# Tuning a nanobody against a bacterial single-stranded DNA-binding protein

The target was a single-stranded DNA-binding protein from Flavobacteriales, one of a family that coats and protects exposed DNA strands. The binder was a 116-residue nanobody, numbered here sequentially and not by an antibody scheme. Every structure and binding effect described below was computed, not measured.

Target sequence: MAGSINKVILVGNLGKDPELLNFENGGSILKFAIATSENYLDKEGFKKEKTEWHNIVFRSPKMIEIGQKYLKKGDKIYVEGKIRSSQWVDNNNQNRYSFEIAADSMTMLGSKHNNFQKNETQDVKDSAKDDLPF

Starting nanobody: EVKLVESGGGLVQPGGSLRLSCAASGSILSFDLMGWYRQTPGKQRDLVADILRNGATAYGDSVKGRFTISRDNTKNTVYLQMNSLKPEDTAVYYCYGWQWTDVEYWGQGTQVTVSS

The predicted pose of the binder on its target:
């Protein structure tokens, strides 16, 4: 450590089911976006809400496996990670930048039992109630 | 150092039941995921079931509806209830623990044999 900190902490909801990307070299990543929202007052004193989207990437094989098995659209999660940037030159010879959060850890928030199911049941077992997130 | 110790294996007839236990020498709250794998000779270990810290569970396709994973944090123990056992469930069953630091812990294994 050269005396710097690169740390991101987010609590937010998945916008879509995670997407698995496989590379030709045999590596994989799992990608998804989470939304965070905050309230503020506009210049007229009305409450407004601003939503930010954050691109999350899982790179370790076990994290990818857990994400595929447990994460779905709408889930609320706590994520810790590091911000990473990428640069490239597009087809119009312009520099492009993207940012992602390379996740180091994740905790699912909320309860699977409190969501009402509208479809016929699959063979999904209830989990034991031990600890709740946060 | 955390150690995982399985118990509850044995010989059972087809259609029978067994309950496996995995006791941790430390708190199971130190694990972000715990679970059970099984292995037959000459094959890789296959996922049977796992459970997250928040209680969410997942199962291998061949055991869904027959097996149930659960945890008891006060006893530092994870359980696998195995019902409607079949001969193809015969294997060594391993307790597994994982932390976000990407550190894996394996138990010694317990033999389950389903035979008529």
């Amino acid at each position: 450590m050269a005396g710097s900190i690169n740390k991101v902490i987010l609590v937010g909801n998945l916008g879509k089911d995670p997407e698995l990307l496989n590379f030709e070299n045999g590596g994989s990543i799992l990608k998804f976006a989470i939304a965070t929202s905050e309230n503020y007052l506009d210049k007229e004193g009305f409450k407004k809400e601003k939503t930010e989207w954050h691109n999350i990437v899982f790179r370790s094989p076990k994290m990818i496996e857990i994400g595929q098995k447990y994460l779905k659209k709408g889930d609320k999660i706590y994520v810790e990670g590091k911000i990473r940037s990428s640069q490239w030159v597009d087809n119009n010879n312009q520099n492009r930048y993207s940012f992602e959060i390379a996740a180091d850890s994740m905790t699912m928030l909320g309860s699977k039992h409190n969501n009402f199911q509208k479809n016929e049941t699959q063979d999904v077992k209830d989990s034991a109630k031990d600890d709740l997130p946060f | 150092e955390v150690k995982l110790v399985e118990s509850g294996g044995g010989l059972v007839q087809p259609g029978g039941s067994l309950r496996l236990s995995c006791a941790a020498s430390g708190s199971i709250l130190s694990f972000d995921l715990m679970g059970w794998y099984r292995q037959t000779p000459g094959k890789q270990r296959d996922l049977v079931a796992d459970i997250l810290r928040n209680g969410a569970t997942a199962y291998g396709d061949s055991v869904k509806g027959r097996f149930t994973i659960s945890r008891d944090n006060t006893k530092n123990t994870v359980y696998l209830q195995m019902n409607s056992l079949k001969p193809e469930d015969t294997a060594v069953y391993y307790c597994y623990g994982w932390q976000w630091t990407d550190v894996e812990y394996w138990g010694q294994g317990t033999q389950v044999t389903v035979s008529s």

The starting site comprised a helical stretch of the target, from K62 to Y70, and a nearby strand including S105, M106 and M108. The nanobody's CDR2 gathered around target Y70, its CDR1 touched target I66, and its CDR3 reached from target K62 to the strand.

Each mutant was built on the best design so far, called the template. Mutations always refer to the nanobody.

## 1. T57S/A58Y

The T57S/A58Y mutant was predicted to bind better than the starting design. In CDR2, T57 had only grazed target Y70, whereas S57 hydrogen-bonded to target N114. Y58 kept alanine's backbone hydrogen bond and packing with target Y70, and its larger ring also reached target K69 and N115.

The pose shifted, bringing binder Y59 against target N115 and F116, and binder K64 against target N115. Engaging this target loop probably helped, although neither mutation could be credited alone. The mutant became the template.

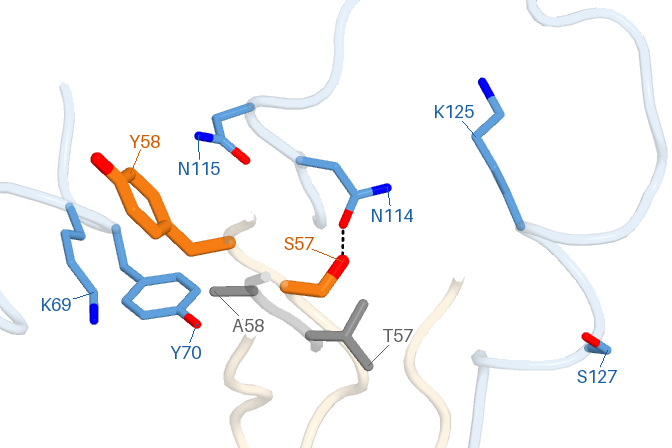
T57S/A58Y near target K69, Y70, N114 and N115, with old side chains in gray, new ones in orange and target residues in blue. Each close-up shows one of several predicted models, with close polar atoms joined by dashes; the description keeps to bonds found in a majority of the models.

## 2. L52E/G55S

When L52E/G55S was assessed, the modeled binder fell far short of the template. L52 in CDR2 had packed against target Y70 and M108, but E52 scarcely reached Y70. A charged carboxylate is plausibly a poor partner for that aromatic and methionine surface. S55 lost glycine's faint contact with target K112 and N114.

The binder shifted toward new contacts on the helix, while its Y58 and Y59 let go of the loop. The template was kept.

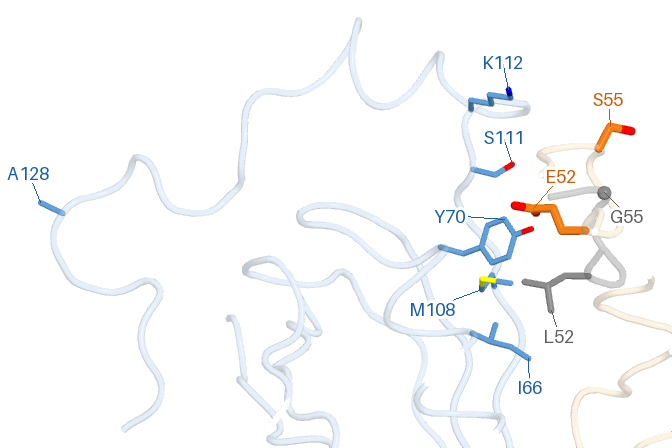
L52E/G55S beside target I66, Y70, M108 and K112.

## 3. G55S/Y58G

With G55S/Y58G, predicted binding weakened sharply. G58 kept the backbone hydrogen bond to target Y70 but had no side chain to cover target K69, Y70 or N115. S55 again found no lasting partner, and binder Y59 and K64 left the loop as the pose moved. Losing the ring was a likely cost, though G55S, shared with the previous mutant, may also have contributed.

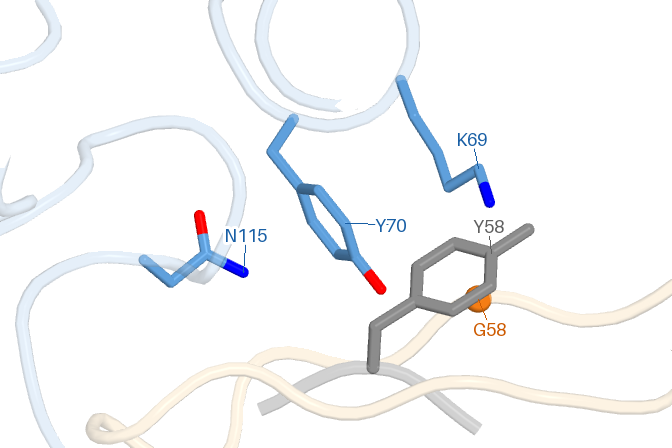
Y58G with target K69, Y70 and N115.

## 4. L52Y/Y96H

Modeling suggested that L52Y/Y96H cost the binder much of its affinity. Y52 preserved leucine's packing on target Y70 and M108 and added a hydrogen bond to the backbone of target M106. In CDR3, however, Y96 had both packed against and hydrogen-bonded to target K62, which the shorter histidine hardly reached.

The pose changed, and binder Y58 lost its hydrogen bond to target Y70 and its contact with target N115. A new hydrogen bond evidently need not compensate for disturbances elsewhere.

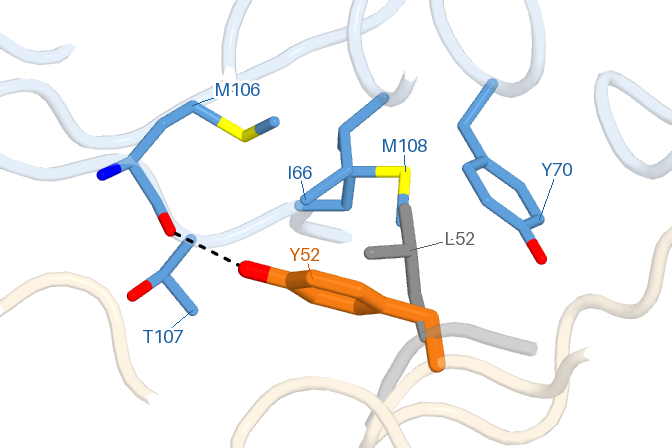
L52Y among target I66, Y70, M106, T107 and M108.

## 5. A56H/Y58Q

Computed affinity after A56H/Y58Q stood far below that of the template. Both original CDR2 residues had rested on target Y70. Histidine might have crowded the space that alanine filled, and glutamine lacks tyrosine's flat surface. These remained guesses, because the mutant could not be placed reliably on the target.

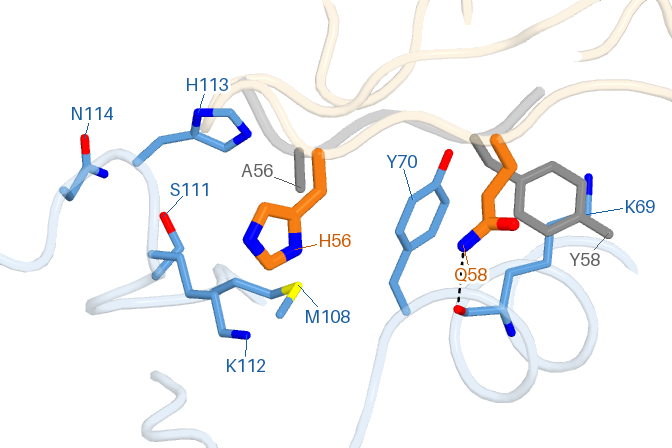
A56H/Y58Q with target K69, Y70, M108 and N114.

## 6. G55Y/Y58L

The G55Y/Y58L mutant was expected to bind much worse than the template. L58 retained the contacts with target K69 and Y70 but missed target N115, and Y55 made no stable contact despite its size. In the shifted pose, binder Y59 left the loop and framework residue Y37 lost its hydrogen bond to target K62. Leucine may have been too short, or the backbone may have needed glycine's flexibility at 55.

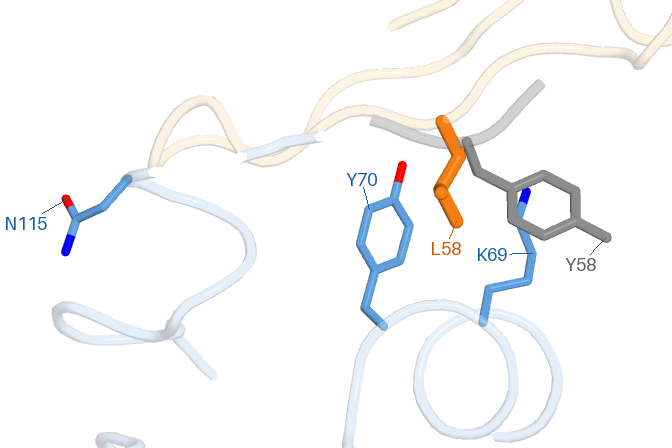
Y58L next to target K69, Y70 and N115.

## 7. R53T/Y58G

On assessment, R53T/Y58G was predicted to underperform the template by a wide margin. Neither arginine nor threonine at CDR2 position 53 engaged the target steadily, while G58 again offered only its backbone hydrogen bond to target Y70.

Binder D102 gained a hydrogen bond to target S60, but binder Y37 and Y59 lost their holds on the helix and loop, respectively. A second large predicted loss with Y58G, alongside a different mutation, strengthened the case for the ring.

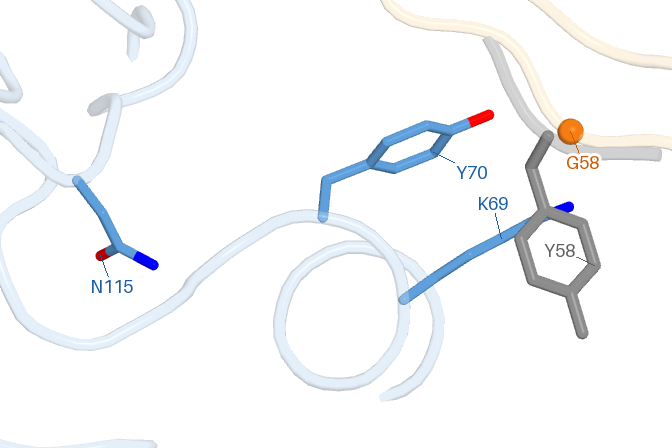
Y58G alongside target K69, Y70 and N115.

## 8. A56L/S57T

With A56L/S57T, modeled binding weakened. L56 kept alanine's contact with target Y70 and extended to target M108. Restoring threonine at 57 removed the hydrogen bonding to target N114, leaving only glancing contacts with target Y70 and N119. Binder Y58 and Y59 also lost the loop as the pose moved, which probably outweighed leucine's added packing.

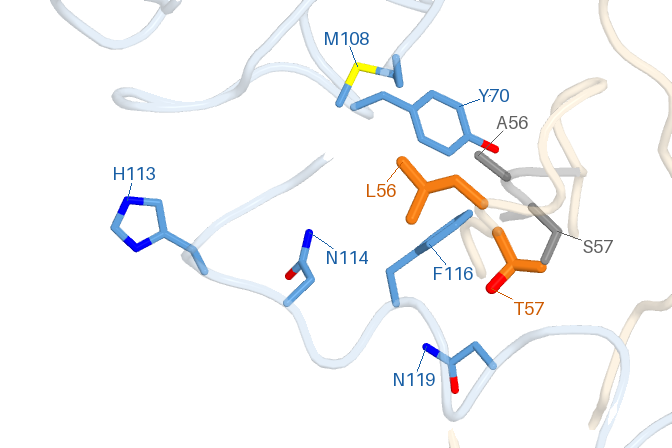
A56L/S57T near target Y70, M108, N114 and N119.

## 9. L33I/D50L

Modeling suggested that, upon L33I/D50L, the binder lost a great deal of affinity. L33 in CDR1 had packed on target I66. D50 in CDR2 had formed a salt bridge with target K69 and hydrogen-bonded to target Y70, despite lying near the like-charged target E65.

Leucine cannot supply those polar side-chain interactions, making D50L the likelier cause. No trustworthy pose emerged to confirm this, and isoleucine's different branching could also have mattered.

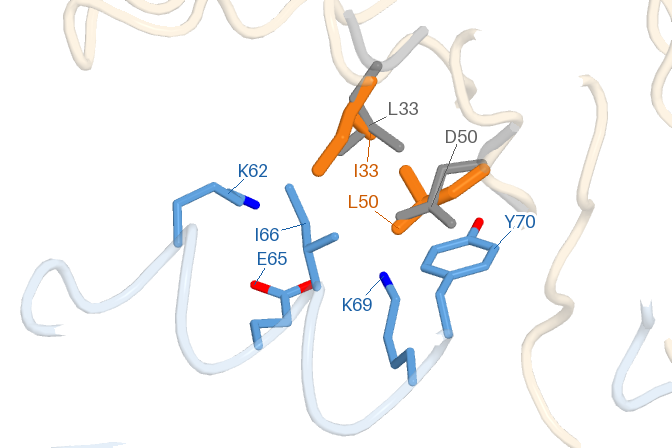
L33I/D50L laid onto the template's pose, with target K62, E65, I66, K69 and Y70.

## 10. S57F/W98Y

Predicted affinity after S57F/W98Y stood above that of the template. F57 gave up serine's hydrogen bonding to target N114. Instead, it packed against target N115, F116 and Q117 and formed a backbone-to-backbone hydrogen bond with N115. In CDR3, Y98 kept tryptophan's contacts with target K62 and I66 but not M63.

The pose shifted so that binder Y58 and Y59 released the loop and their neighbors took over. Binder I51 packed on target Q117, binder G55 paired with that residue's backbone, and binder A56 met target F116. This broader grip plausibly explained the gain, though the mutations were not tested separately. The mutant became the new template.

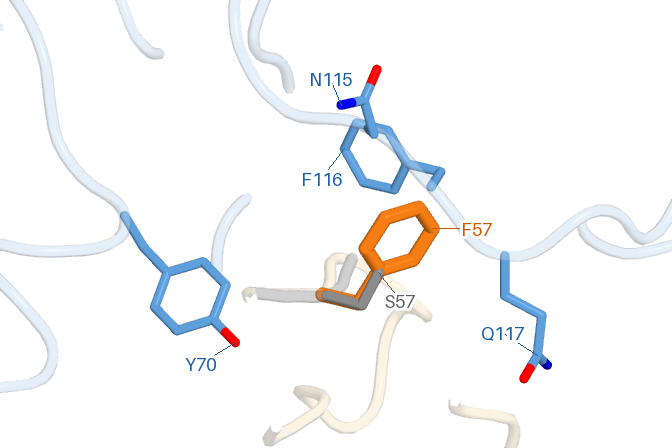
S57F with target Y70, N115, F116 and Q117, showing the old binder laid onto the new pose.

## 11. Y58K/Y98W

The Y58K/Y98W mutant was predicted to bind worse than the new template. K58 maintained tyrosine's contacts with target K69 and Y70 and added a hydrogen bond to the K69 backbone. W98 regained target M63, while binder W100 lost target I66.

The contacts did not clearly explain the decline. Placing a lysine beside the positively charged target K69 may have been unfavorable, or the larger ring at 98 may have disturbed W100. Y58 and Y98 stayed.

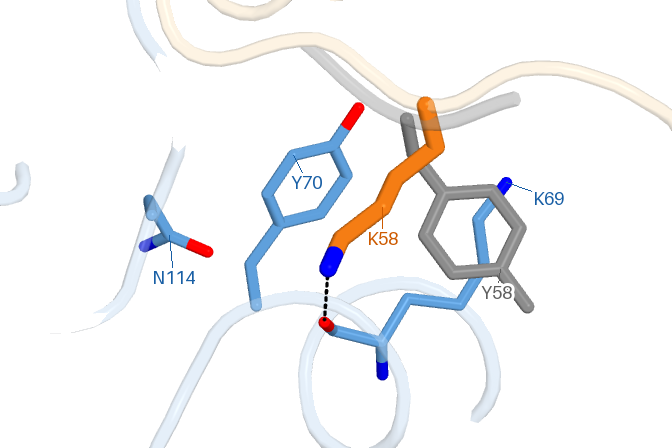
Y58K beside target K69, Y70 and N114.

## 12. N54W/Y96Q

Assessed by computation, N54W/Y96Q underperformed the template. N54 in CDR2 had hydrogen-bonded to the backbone of target M108 and packed on target F116, linking strand and loop. W54 traded those contacts for packing on target T107. Q96 still hydrogen-bonded to target K62 but lacked tyrosine's packing against it. Either loss could have mattered.

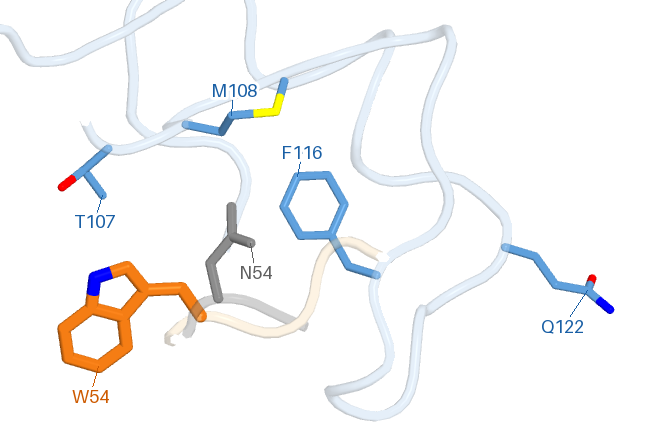
N54W near target T107, M108 and F116.

## 13. N54M/Y98Q

With N54M/Y98Q, expected binding fell steeply. Methionine lacks the amide with which asparagine could bond to the target M108 backbone, and glutamine removed the ring that had lain against target K62 and I66. The model settled on no dependable arrangement, so these explanations rested on chemistry alone.

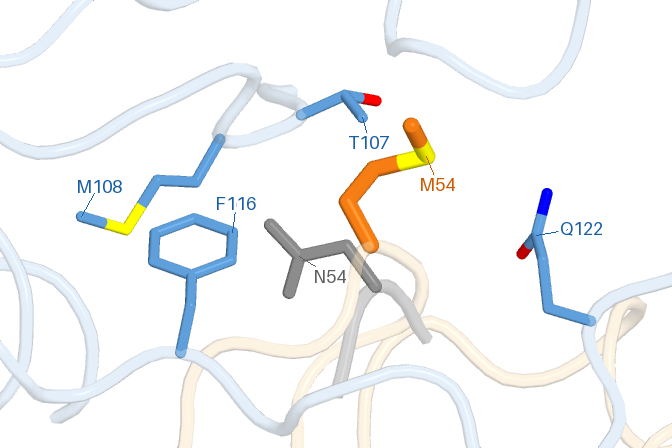
N54M with target T107, M108 and F116.

## 14. S27T/R53K

Modeling suggested that the binder retained about the same affinity upon S27T/R53K. Position 27 in CDR1 and position 53 in CDR2 had no steady contact with the target before or after. Conservative changes at such positions would be expected to do little, and the template was kept.

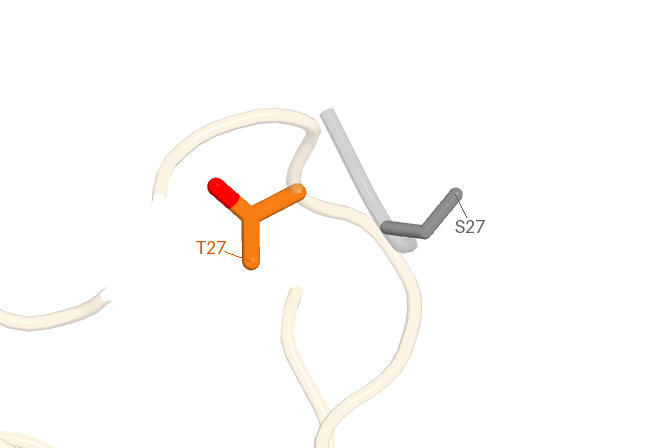
S27T, with the old binder laid onto the new pose and no target residue close enough to draw.

## 15. L33P/I51V

Computed affinity after L33P/I51V stood below that of the template. P33 kept leucine's contact with target I66 and also reached target Y70. The shorter V51 lost isoleucine's packing on target Q117 and merely brushed Y70.

Some contacts appeared elsewhere, but binder Y58 lost its hydrogen bond to target Y70, and binder W100 lost its bond to the target M106 backbone. Those losses probably outweighed the gains.

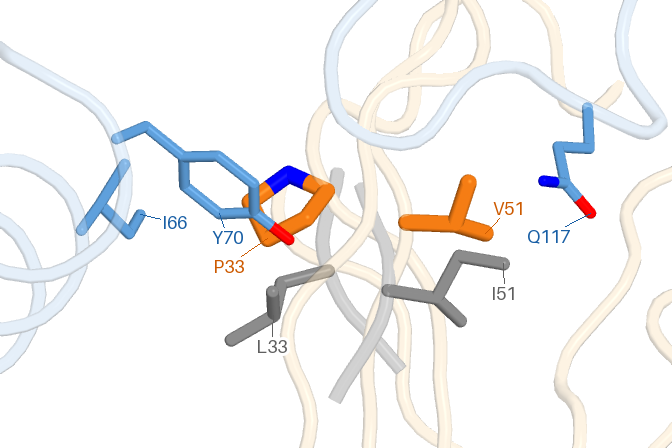
L33P/I51V near target I66, Y70 and Q117.

## The best design

The best design overall was mutant 10, which differed from the start by T57F/A58Y/W98Y. It was predicted to bind far better than the starting nanobody, with moderate confidence in the modeled interface.

Final nanobody: EVKLVESGGGLVQPGGSLRLSCAASGSILSFDLMGWYRQTPGKQRDLVADILRNGAFYYGDSVKGRFTISRDNTKNTVYLQMNSLKPEDTAVYYCYGYQWTDVEYWGQGTQVTVSS

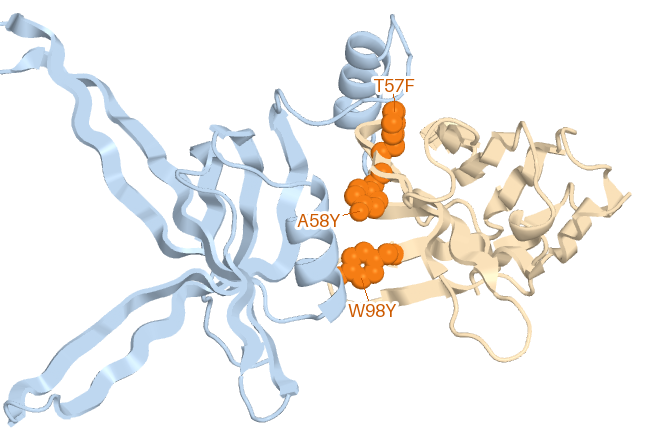
The whole final complex, with the target in pale blue, the binder in pale orange and side chains that differ from the start as orange spheres.

## What this target wants

The predictions favored a binder that held the helix, strand and loop together. Mutations came in pairs, so preferences at single positions were inferred.

On the helix, the favored arrangement put an aromatic Y58 over target K69 and Y70, and an acidic D50 against target K69. Hydrophobic L52 and small A56 flanked target Y70, while L33 met target I66. Binder Y96 and Y98 packed against target K62, with hydrogen bonds to it from Y96 and Y37.

On the strand, binder W100 supplied a large ring and a hydrogen bond to the target M106 backbone, although it was never varied. The small, polar N54 bonded to the target M108 backbone. Along the target's N114–Q117 loop, the predictions favored an aromatic F57, supported by I51, G55 and A56.

They argued against charge or extra bulk at 52, nonpolar replacements for D50 or N54, larger residues at 55 and 56, and removing the rings at 58, 96 or 98. Conservative changes at 27 and 53 appeared harmless. Added contacts seemed of little use when they came at the expense of those already holding the interface.